# Designing a minibinder for a DUF11 domain-containing protein

The target is a DUF11 domain-containing protein from an unclassified Novosphingobium.

Target sequence: MLAAALSATKTSRVISDPVNGTTNPKMIPGATIEYCIAVSNAAGSAAATSVAVNDPLPANLTFDAGFGVKTNGSVVSGVCQADGTGVGDFTSNTVTGTIASVAASETKTLVFRASIN

Starting binder sequence: GSSYVDFSVLQKPVKEYIASEGEIDEDVEYEYEEYDGEVPDEVLIAYGLDPDEEYEYEYSYSEMPPVEITNSDGQTIRLFSPDAIVPVRIRLN

The predicted pose of the binder on its target:
């Protein structure tokens, strides 16, 4: 019997900060941070279905509703893409999203942004 | 009571202090350099502070809440961020 063999990473990058703009930005108050949750399924595994992601935010971050939650995106050459066509949600200070399927050898992403208070 | 200015930054861990070489699992603890950080002058000015003054800083570290990932089989992954939340307090004179 095959089962899914999921693994995941969470990464961040600083998009901008109020002092440096987009040039070598720092994680200081007012900075905008992009988070990427990448879910991968091993070769030779069964597909993972209805993959639910739940990411509560700490109190010192403010969710960027203008960017939203983008699900079902890709990774290209190790770089997380904000190309997802699925739409997640933000409720009760928690980012949520569902990825319908992650096939063997696939990686799917959930991407959102937040600012530091 | 004393007067303070409070804000938060985020901080990535110092890789050379990770006890398990290249491993990230449920028992991994992260080490961080003490925040001796240069608060940019513009940040100090935005808080109404004189950037030429010396200030006392108080700070602490806390983990971000973990991500939970669950599929239809009930498999669950808990995914921790290595980035730390660093509340910073500047004591006003």
């Amino acid at each position: 019997m095959l089962a899914a063999a999921l693994s995941a990473t969470k990464t961040s990058r600083v998009i901008s900060d109020p002092v440096n703009g987009t040039t070598n930005p720092k994680m200081i108050p007012g900075a905008t941070i992009e988070y990427c949750i990448a879910v991968s399924n091993a070769a030779g595994s069964a597909a993972a279905t209805s993959v639910a992601v739940n990411d509560p935010l700490p109190a010192n971050l403010t969710f960027d509703a203008g960017f939203g939650v983008k699900t079902n995106g890709s990774v290209v050459s190790g770089v997380c893409q904000a190309d997802g066509t699925g739409v997640g949600d933000f409720t009760s200070n928690t980012v949520t999203g569902t990825i319908a399927s992650v096939a063997a050898s696939e990686t799917k992403t959930l991407v959102f942004r937040a600012s530091i208070n | 009571g004393s007067s303070y200015v409070d804000f938060s930054v985020l901080q990535k861990p110092v890789k050379e202090y990770i006890a398990s070489e290249g491993e990230i699992d449920e028992d991994v603890e992260y080490e961080y350099e003490e925040y001796d950080g240069e608060v940019p002058d513009e940040v100090l000015i935005a808080y109404g502070l004189d950037p030429d003054e010396e200030y006392e800083y108080e700070y602490s570290y806390s983990e971000m809440p973990p991500v939970e990932i669950t599929n239809s089989d009930g498999q669950t992954i808990r995914l921790f961020s290595p980035d730390a939340i660093v509340p910073v307090r500047i004591r006003l004179n």

All structures and mutation effects here come from computation, not experiment.

## L10Y and E42D

Binder L10 pairs backbones with target M27 and packs against M27 and I116, while binder E42 touches target V19. How should L10Y with E42D affect complex formation?

Complex formation is predicted to be strongly disfavoured. The candidate has no reliable bound structure, so its contacts cannot explain why.

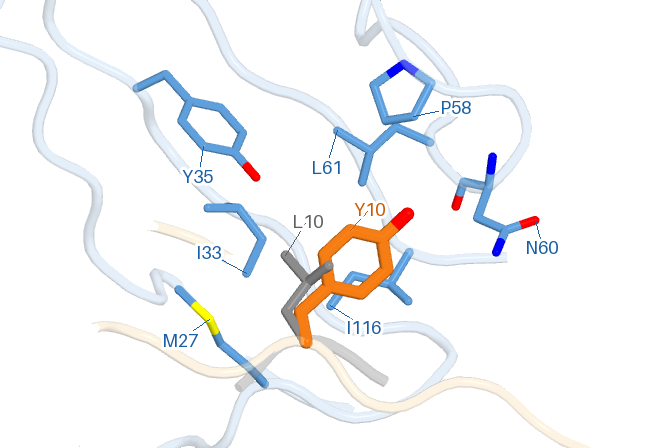
L10Y near target M27 and I116, with the old side chain gray, the new one orange and target residues blue. Only one of the repeated predictions is pictured each time, with dashes for its possible hydrogen bonds; the description keeps to bonds found in a majority of the models.

## L10Y and E42L

With the same contacts at stake, is L10Y with E42L likely to gain or lose affinity?

It is likely to lose a great deal. Y10 reaches target N60 and L61 but loses the backbone bond to M27, while L42 touches target V19, K26 and I28. The new contacts may not repay the broken pairing.

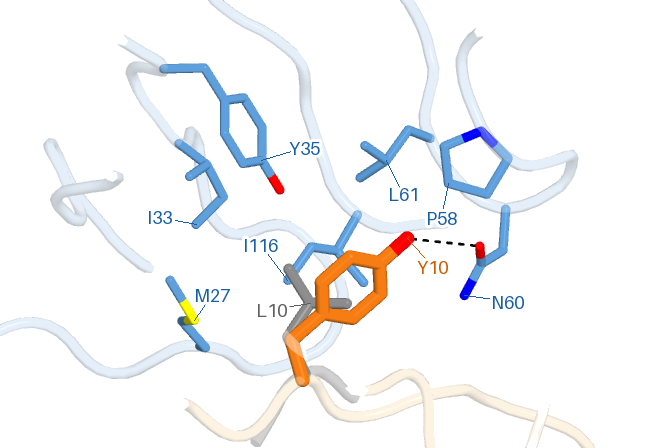
L10Y near target M27, N60, L61 and I116.

## Q75E

Binder Q75 hydrogen-bonds to the backbone of target A4. Can I order Q75E without worrying about losing binding?

Yes, binding is predicted to hold steady, though the starting design remains the current lead. E75 makes no lasting contact, while binder N71 gains contacts with target A48 and T49. The A4 bond seems dispensable or easily offset.

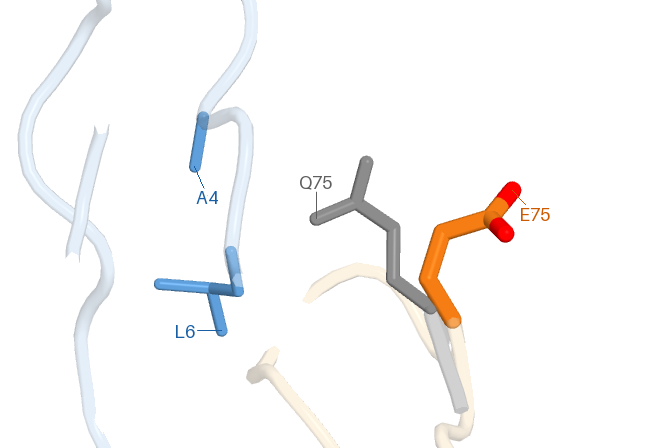
Q75E near target A4 and L6.

## I69V and I85T

Binder I69 rests on target V39 and V53, and binder I85 on target P58 and N60. Is I69V with I85T a gain, a loss or neutral?

A predicted loss. V69 keeps both partners, while T85 hydrogen-bonds to N60 but leaves P58. Both mutations remove nonpolar surface, which may loosen the packing.

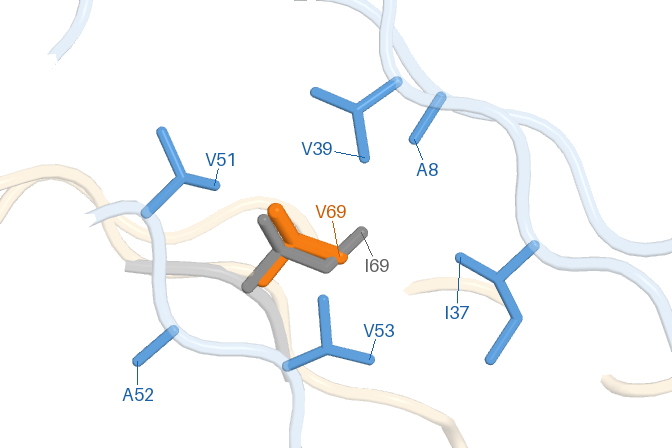
I69V near target V39 and V53.

## P65I and V67F

Binder P65 lies against target P56 and P58, and binder V67 against target K10, I37 and D55. Quick sanity check on P65I with V67F: gain, loss or wash?

A large predicted loss, with no dependable bound structure. Removing proline could loosen the loop, or phenylalanine could crowd the valine's site, but neither idea can be checked.

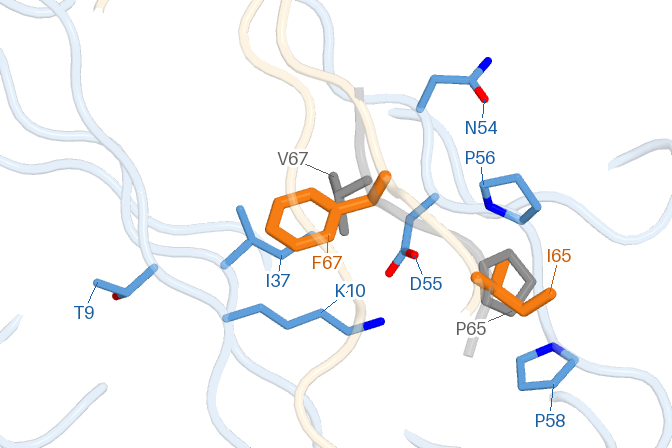
V67F and P65I near target K10, I37, D55, P56 and P58.

## P65M and Q75Y

Binder P65 touches target P56 and P58, and binder Q75 bonds to target A4. What do P65M and Q75Y do to complex formation?

It is predicted to be strongly disfavoured. M65 keeps both partners, and Y75 trades the A4 bond for packing on target L6. The contacts explain little, but both candidates lacking P65 fare badly, hinting that its rigidity matters.

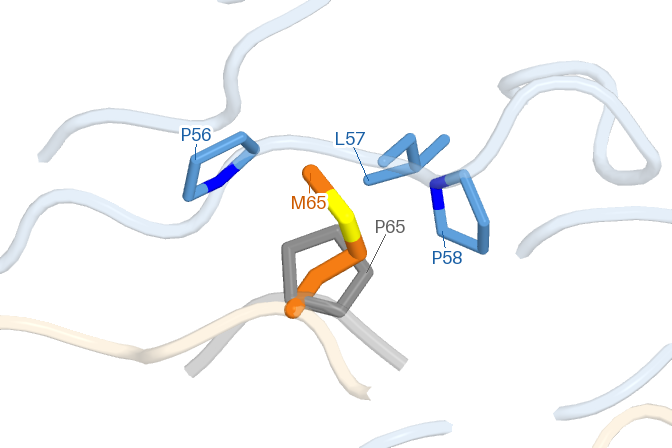
P65M near target P56, L57 and P58.

## P87N

Binder P87 sits in a strand and has no lasting target contact. Is P87N likely to gain or lose affinity?

It is likely to gain, and becomes the current lead. N87 also stays off the target, but binder P65, I77 and P82 pick up target L57, A8 and K10 respectively, while binder M64 leaves target Y35. Proline lacks the backbone NH used in sheet pairing, so replacing it may let the binder's sheet settle better.

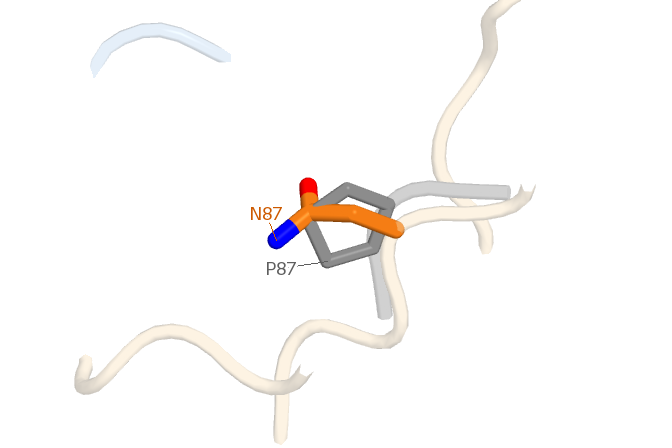
P87N, with no target residue close enough to be drawn.

## L79V and P82E

Binder L79 covers target A8, T9 and K10, and binder P82 also touches K10. Can I order L79V with P82E without risking binding?

Yes, binding is predicted to improve, and both mutations join the current lead. V79 keeps A8 and T9. E82 pairs backbones with K10, touches target T11 and bonds to the backbone of target S12. Removing proline frees a backbone NH and valine suits strands, so either may help.

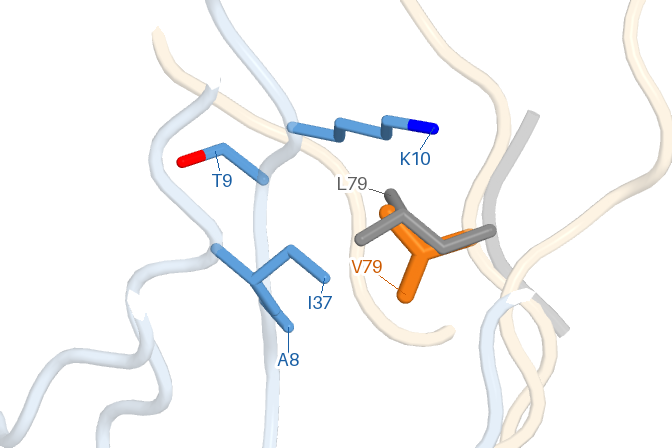
L79V near target A8, T9 and K10.

## K12P and A46L

Binder K12 hydrogen-bonds to target S12 and touches target M27, while binder A46 makes no lasting contact. Is K12P with A46L a gain, a loss or neutral?

Neutral in the prediction, so neither is kept. L46 reaches target P18, V19 and P29, and binder E42 gains target N20 and K26. However, P12 loses the lysine's contacts, and binder E82 loses its backbone bond to target K10. Benefits and costs may cancel.

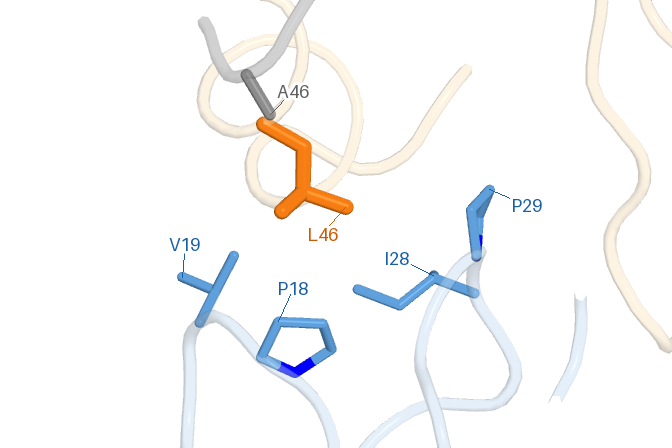
A46L near target P18, V19 and P29.

## L10F and E68H

Binder L10 pairs backbones with target M27 and packs on M27 and I116, while binder E68 pairs with target N54. Quick check on L10F with E68H: gain, loss or wash?

A predicted wash, leaving the current lead unchanged. Both backbone pairings survive, and F10 adds target N60 and L61. An aromatic ring evidently fits, so the earlier losses may reflect tyrosine's hydroxyl or the accompanying E42 mutations.

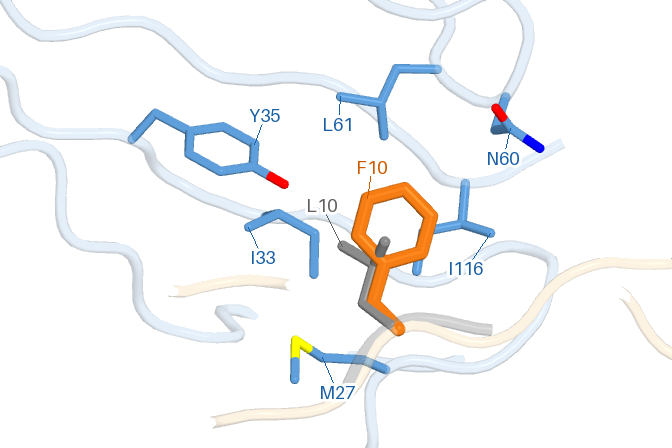
L10F near target M27, N60, L61 and I116.

## M64W and V67K

Binder M64 now touches target P58, and binder V67 touches target I37 and D55. How should M64W with V67K affect complex formation?

It is predicted to be disfavoured. W64 adds target Y35 and L61, but K67 leaves I37 and brings a positive charge close to target K10. Binder S81 and E82 lose contacts with K10 too, so repulsion is a plausible contributor.

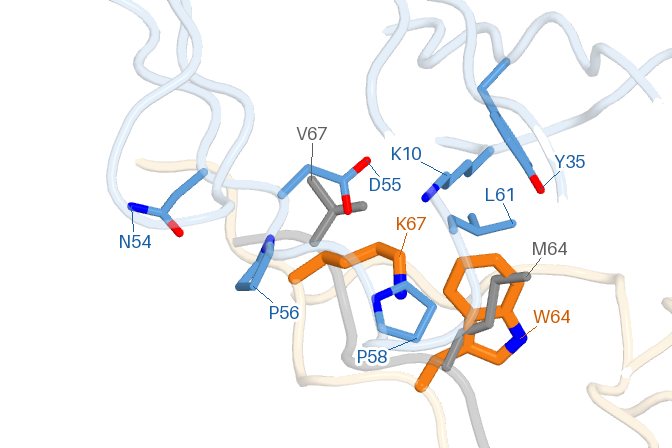
V67K and M64W near target K10, Y35, D55, P58 and L61.

## E68D and I85F

Binder E68 pairs backbones with target N54, and binder I85 rests on target P58 and N60. Is E68D with I85F likely to gain or lose affinity?

It is likely to lose. D68 keeps the pairing and F85 adds target L61, but binder P65, E82 and D83 lose contacts with target P56, K10 and Y35 respectively. The ring may displace its neighbours, or aspartate may weaken the strand.

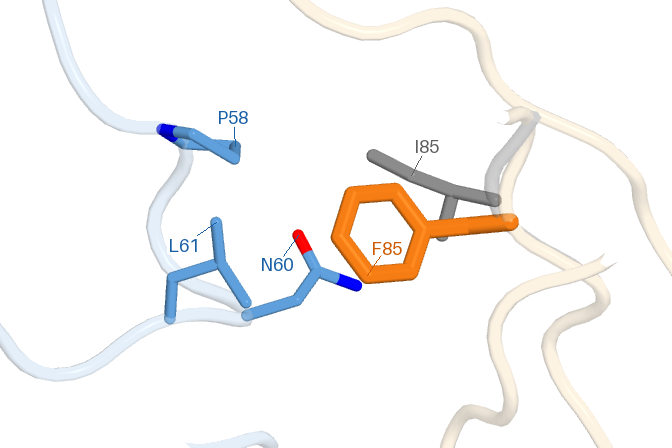
I85F near target P58, N60 and L61.

## Q11N and S81I

Binder Q11 only grazes target M27, and binder S81 touches target K10. Can I order Q11N with S81I and expect to keep binding?

No, binding is predicted to drop sharply. N11 makes no lasting contact. I81 spreads onto target T11 and Y35, while binder E82 loses its hold on target K10, T11 and S12. Extra bulk at 81 may push the loop out of position.

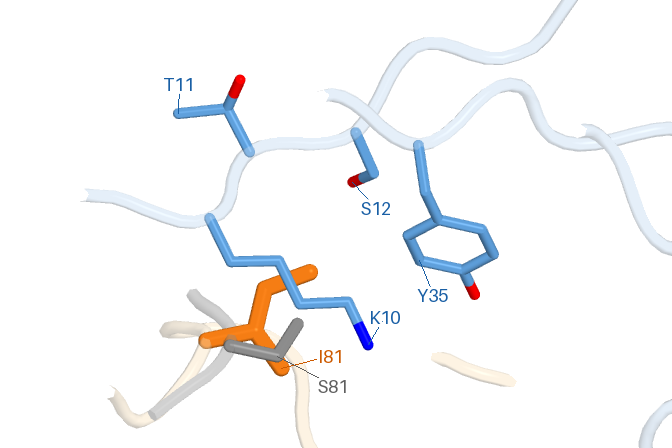
S81I near target K10, T11 and Y35.

## A46L and N71D

Binder A46 has no lasting contact, and binder N71 touches target L6. Is A46L with N71D a gain, a loss or neutral?

A predicted gain, and both enter the current lead. L46 again covers target P18, V19 and P29, and binder E42 engages target N20 and K26, while D71 only brushes its surroundings. Filling that nonpolar patch with binder K12 intact is a plausible reason, though neither mutation is tested alone.

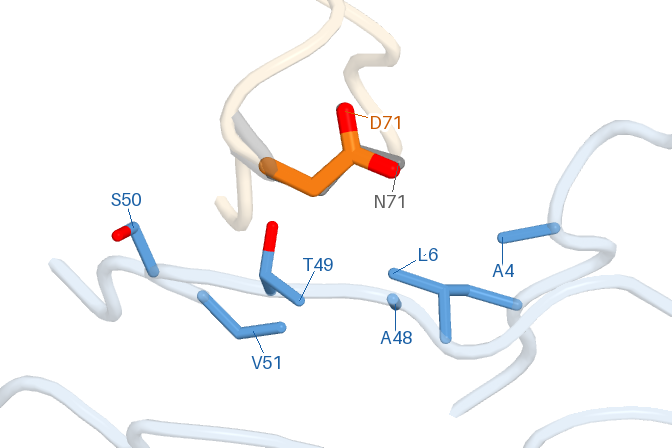
N71D near target L6, A48 and T49.

## E42D and V67H

Binder E42 now touches target V19 and I28, hydrogen-bonds to N20 and forms a salt bridge with K26. Binder V67 touches target K10, I37 and D55. Quick check on E42D with V67H: gain, loss or wash?

A large predicted loss. D42 keeps the hydrogen bond and salt bridge but leaves I28, and H67 retains the valine's partners. These small changes hardly explain the drop, though a polar ring may sit poorly against I37.

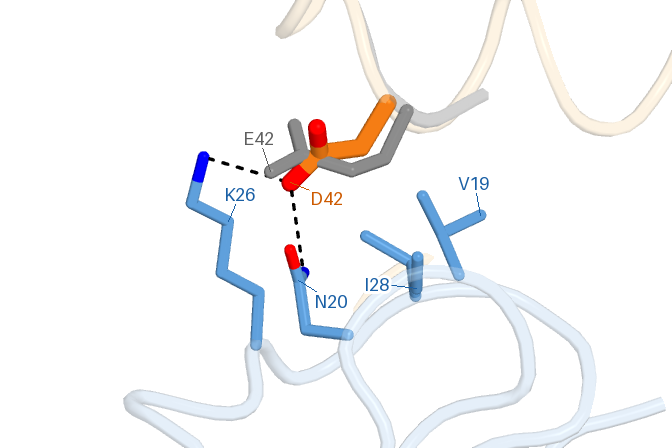
E42D near target V19, N20, K26 and I28.

## S81Y and D83L

Binder S81 touches target K10, and binder D83 hydrogen-bonds to target S12 and Y35. What do S81Y and D83L do to complex formation?

It is predicted to be strongly disfavoured. Y81 adds Y35, and L83 swaps its hydrogen bonds for contact with target M27. Binder K12 and E82 also lose bonds to S12 and K10 respectively. Nonpolar bulk seems a poor substitute for this polar network.

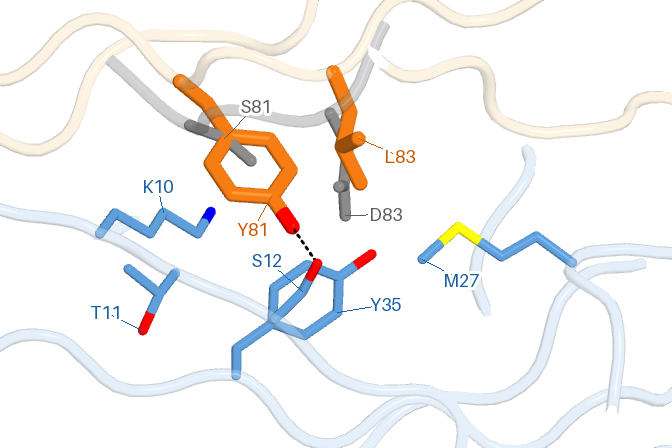
D83L and S81Y near target K10, S12, M27 and Y35.

## F80Y

Binder F80 only skims target K10. Is F80Y likely to gain or lose affinity?

Likely neither, and the current lead stands. Y80 skims K10 just as lightly, so the added hydroxyl seems to find no useful partner.

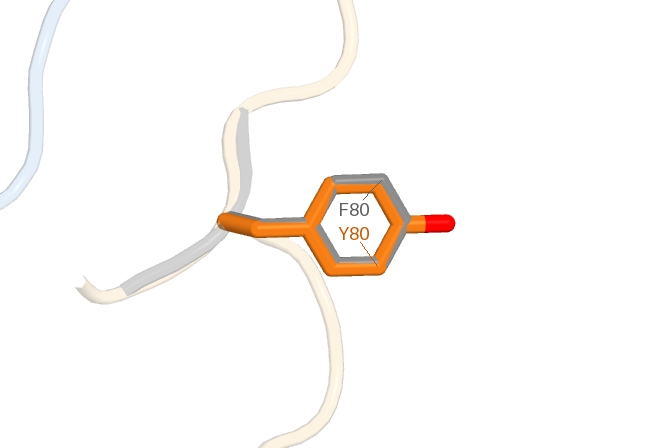
F80Y, with no target residue close enough to be drawn.

## F7Y and S8F

Binder F7 rests on target P29, and binder S8 on target N60. Can I order F7Y with S8F without risking binding?

No, binding is predicted to fall sharply, and no trustworthy bound structure emerges. Phenylalanine may not fit where serine sits, but there are no contacts to confirm this.

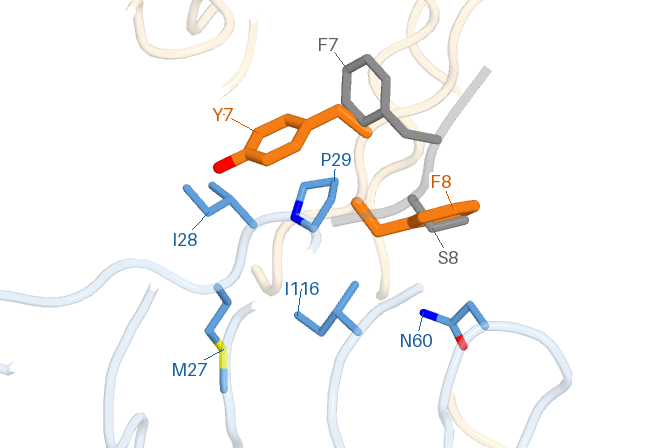
S8F and F7Y, overlaid on the earlier design's pose, near target I28, P29 and N60.

## The overall best design

The best design carries A46L, N71D, L79V, P82E and P87N, and is predicted to bind far better than the start.

Final binder sequence: GSSYVDFSVLQKPVKEYIASEGEIDEDVEYEYEEYDGEVPDEVLILYGLDPDEEYEYEYSYSEMPPVEITDSDGQTIRVFSEDAIVNVRIRLN

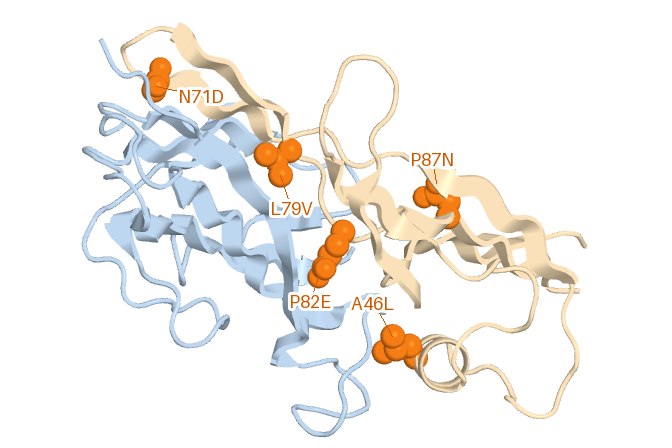
The final complex, with the target pale blue, the binder pale orange and side chains that differ from the start as orange spheres.

## What this target wants from a binder

The predictions favour backbone pairing along the target's exposed edges: binder L10 with target M27, binder E68, T70 and S72 with target N54, A52 and T49, and binder E82 with target K10. They also favour asparagine over proline in the binder's strand at 87.

Most other mutations come in pairs, so side-chain preferences are tentative. Nonpolar binder residues appear to suit the packing sites: leucine or phenylalanine at 10, leucine at 46 over target P18, V19 and P29, proline at 65, valine at 67 and 79, and isoleucine at 69 and 85. The polar sites favour binder E42 beside target N20 and K26, a small residue at 81, and binder K12 and D83 bonding to target S12. Binder positions 75 and 80 tolerate the conservative swaps tried alone.

The predictions argue against bulky or positive residues at binder 67, large ones at 81, and the combinations containing L10Y, E42D or S8F. Extra contacts seldom appear to help when they cost established hydrogen bonds.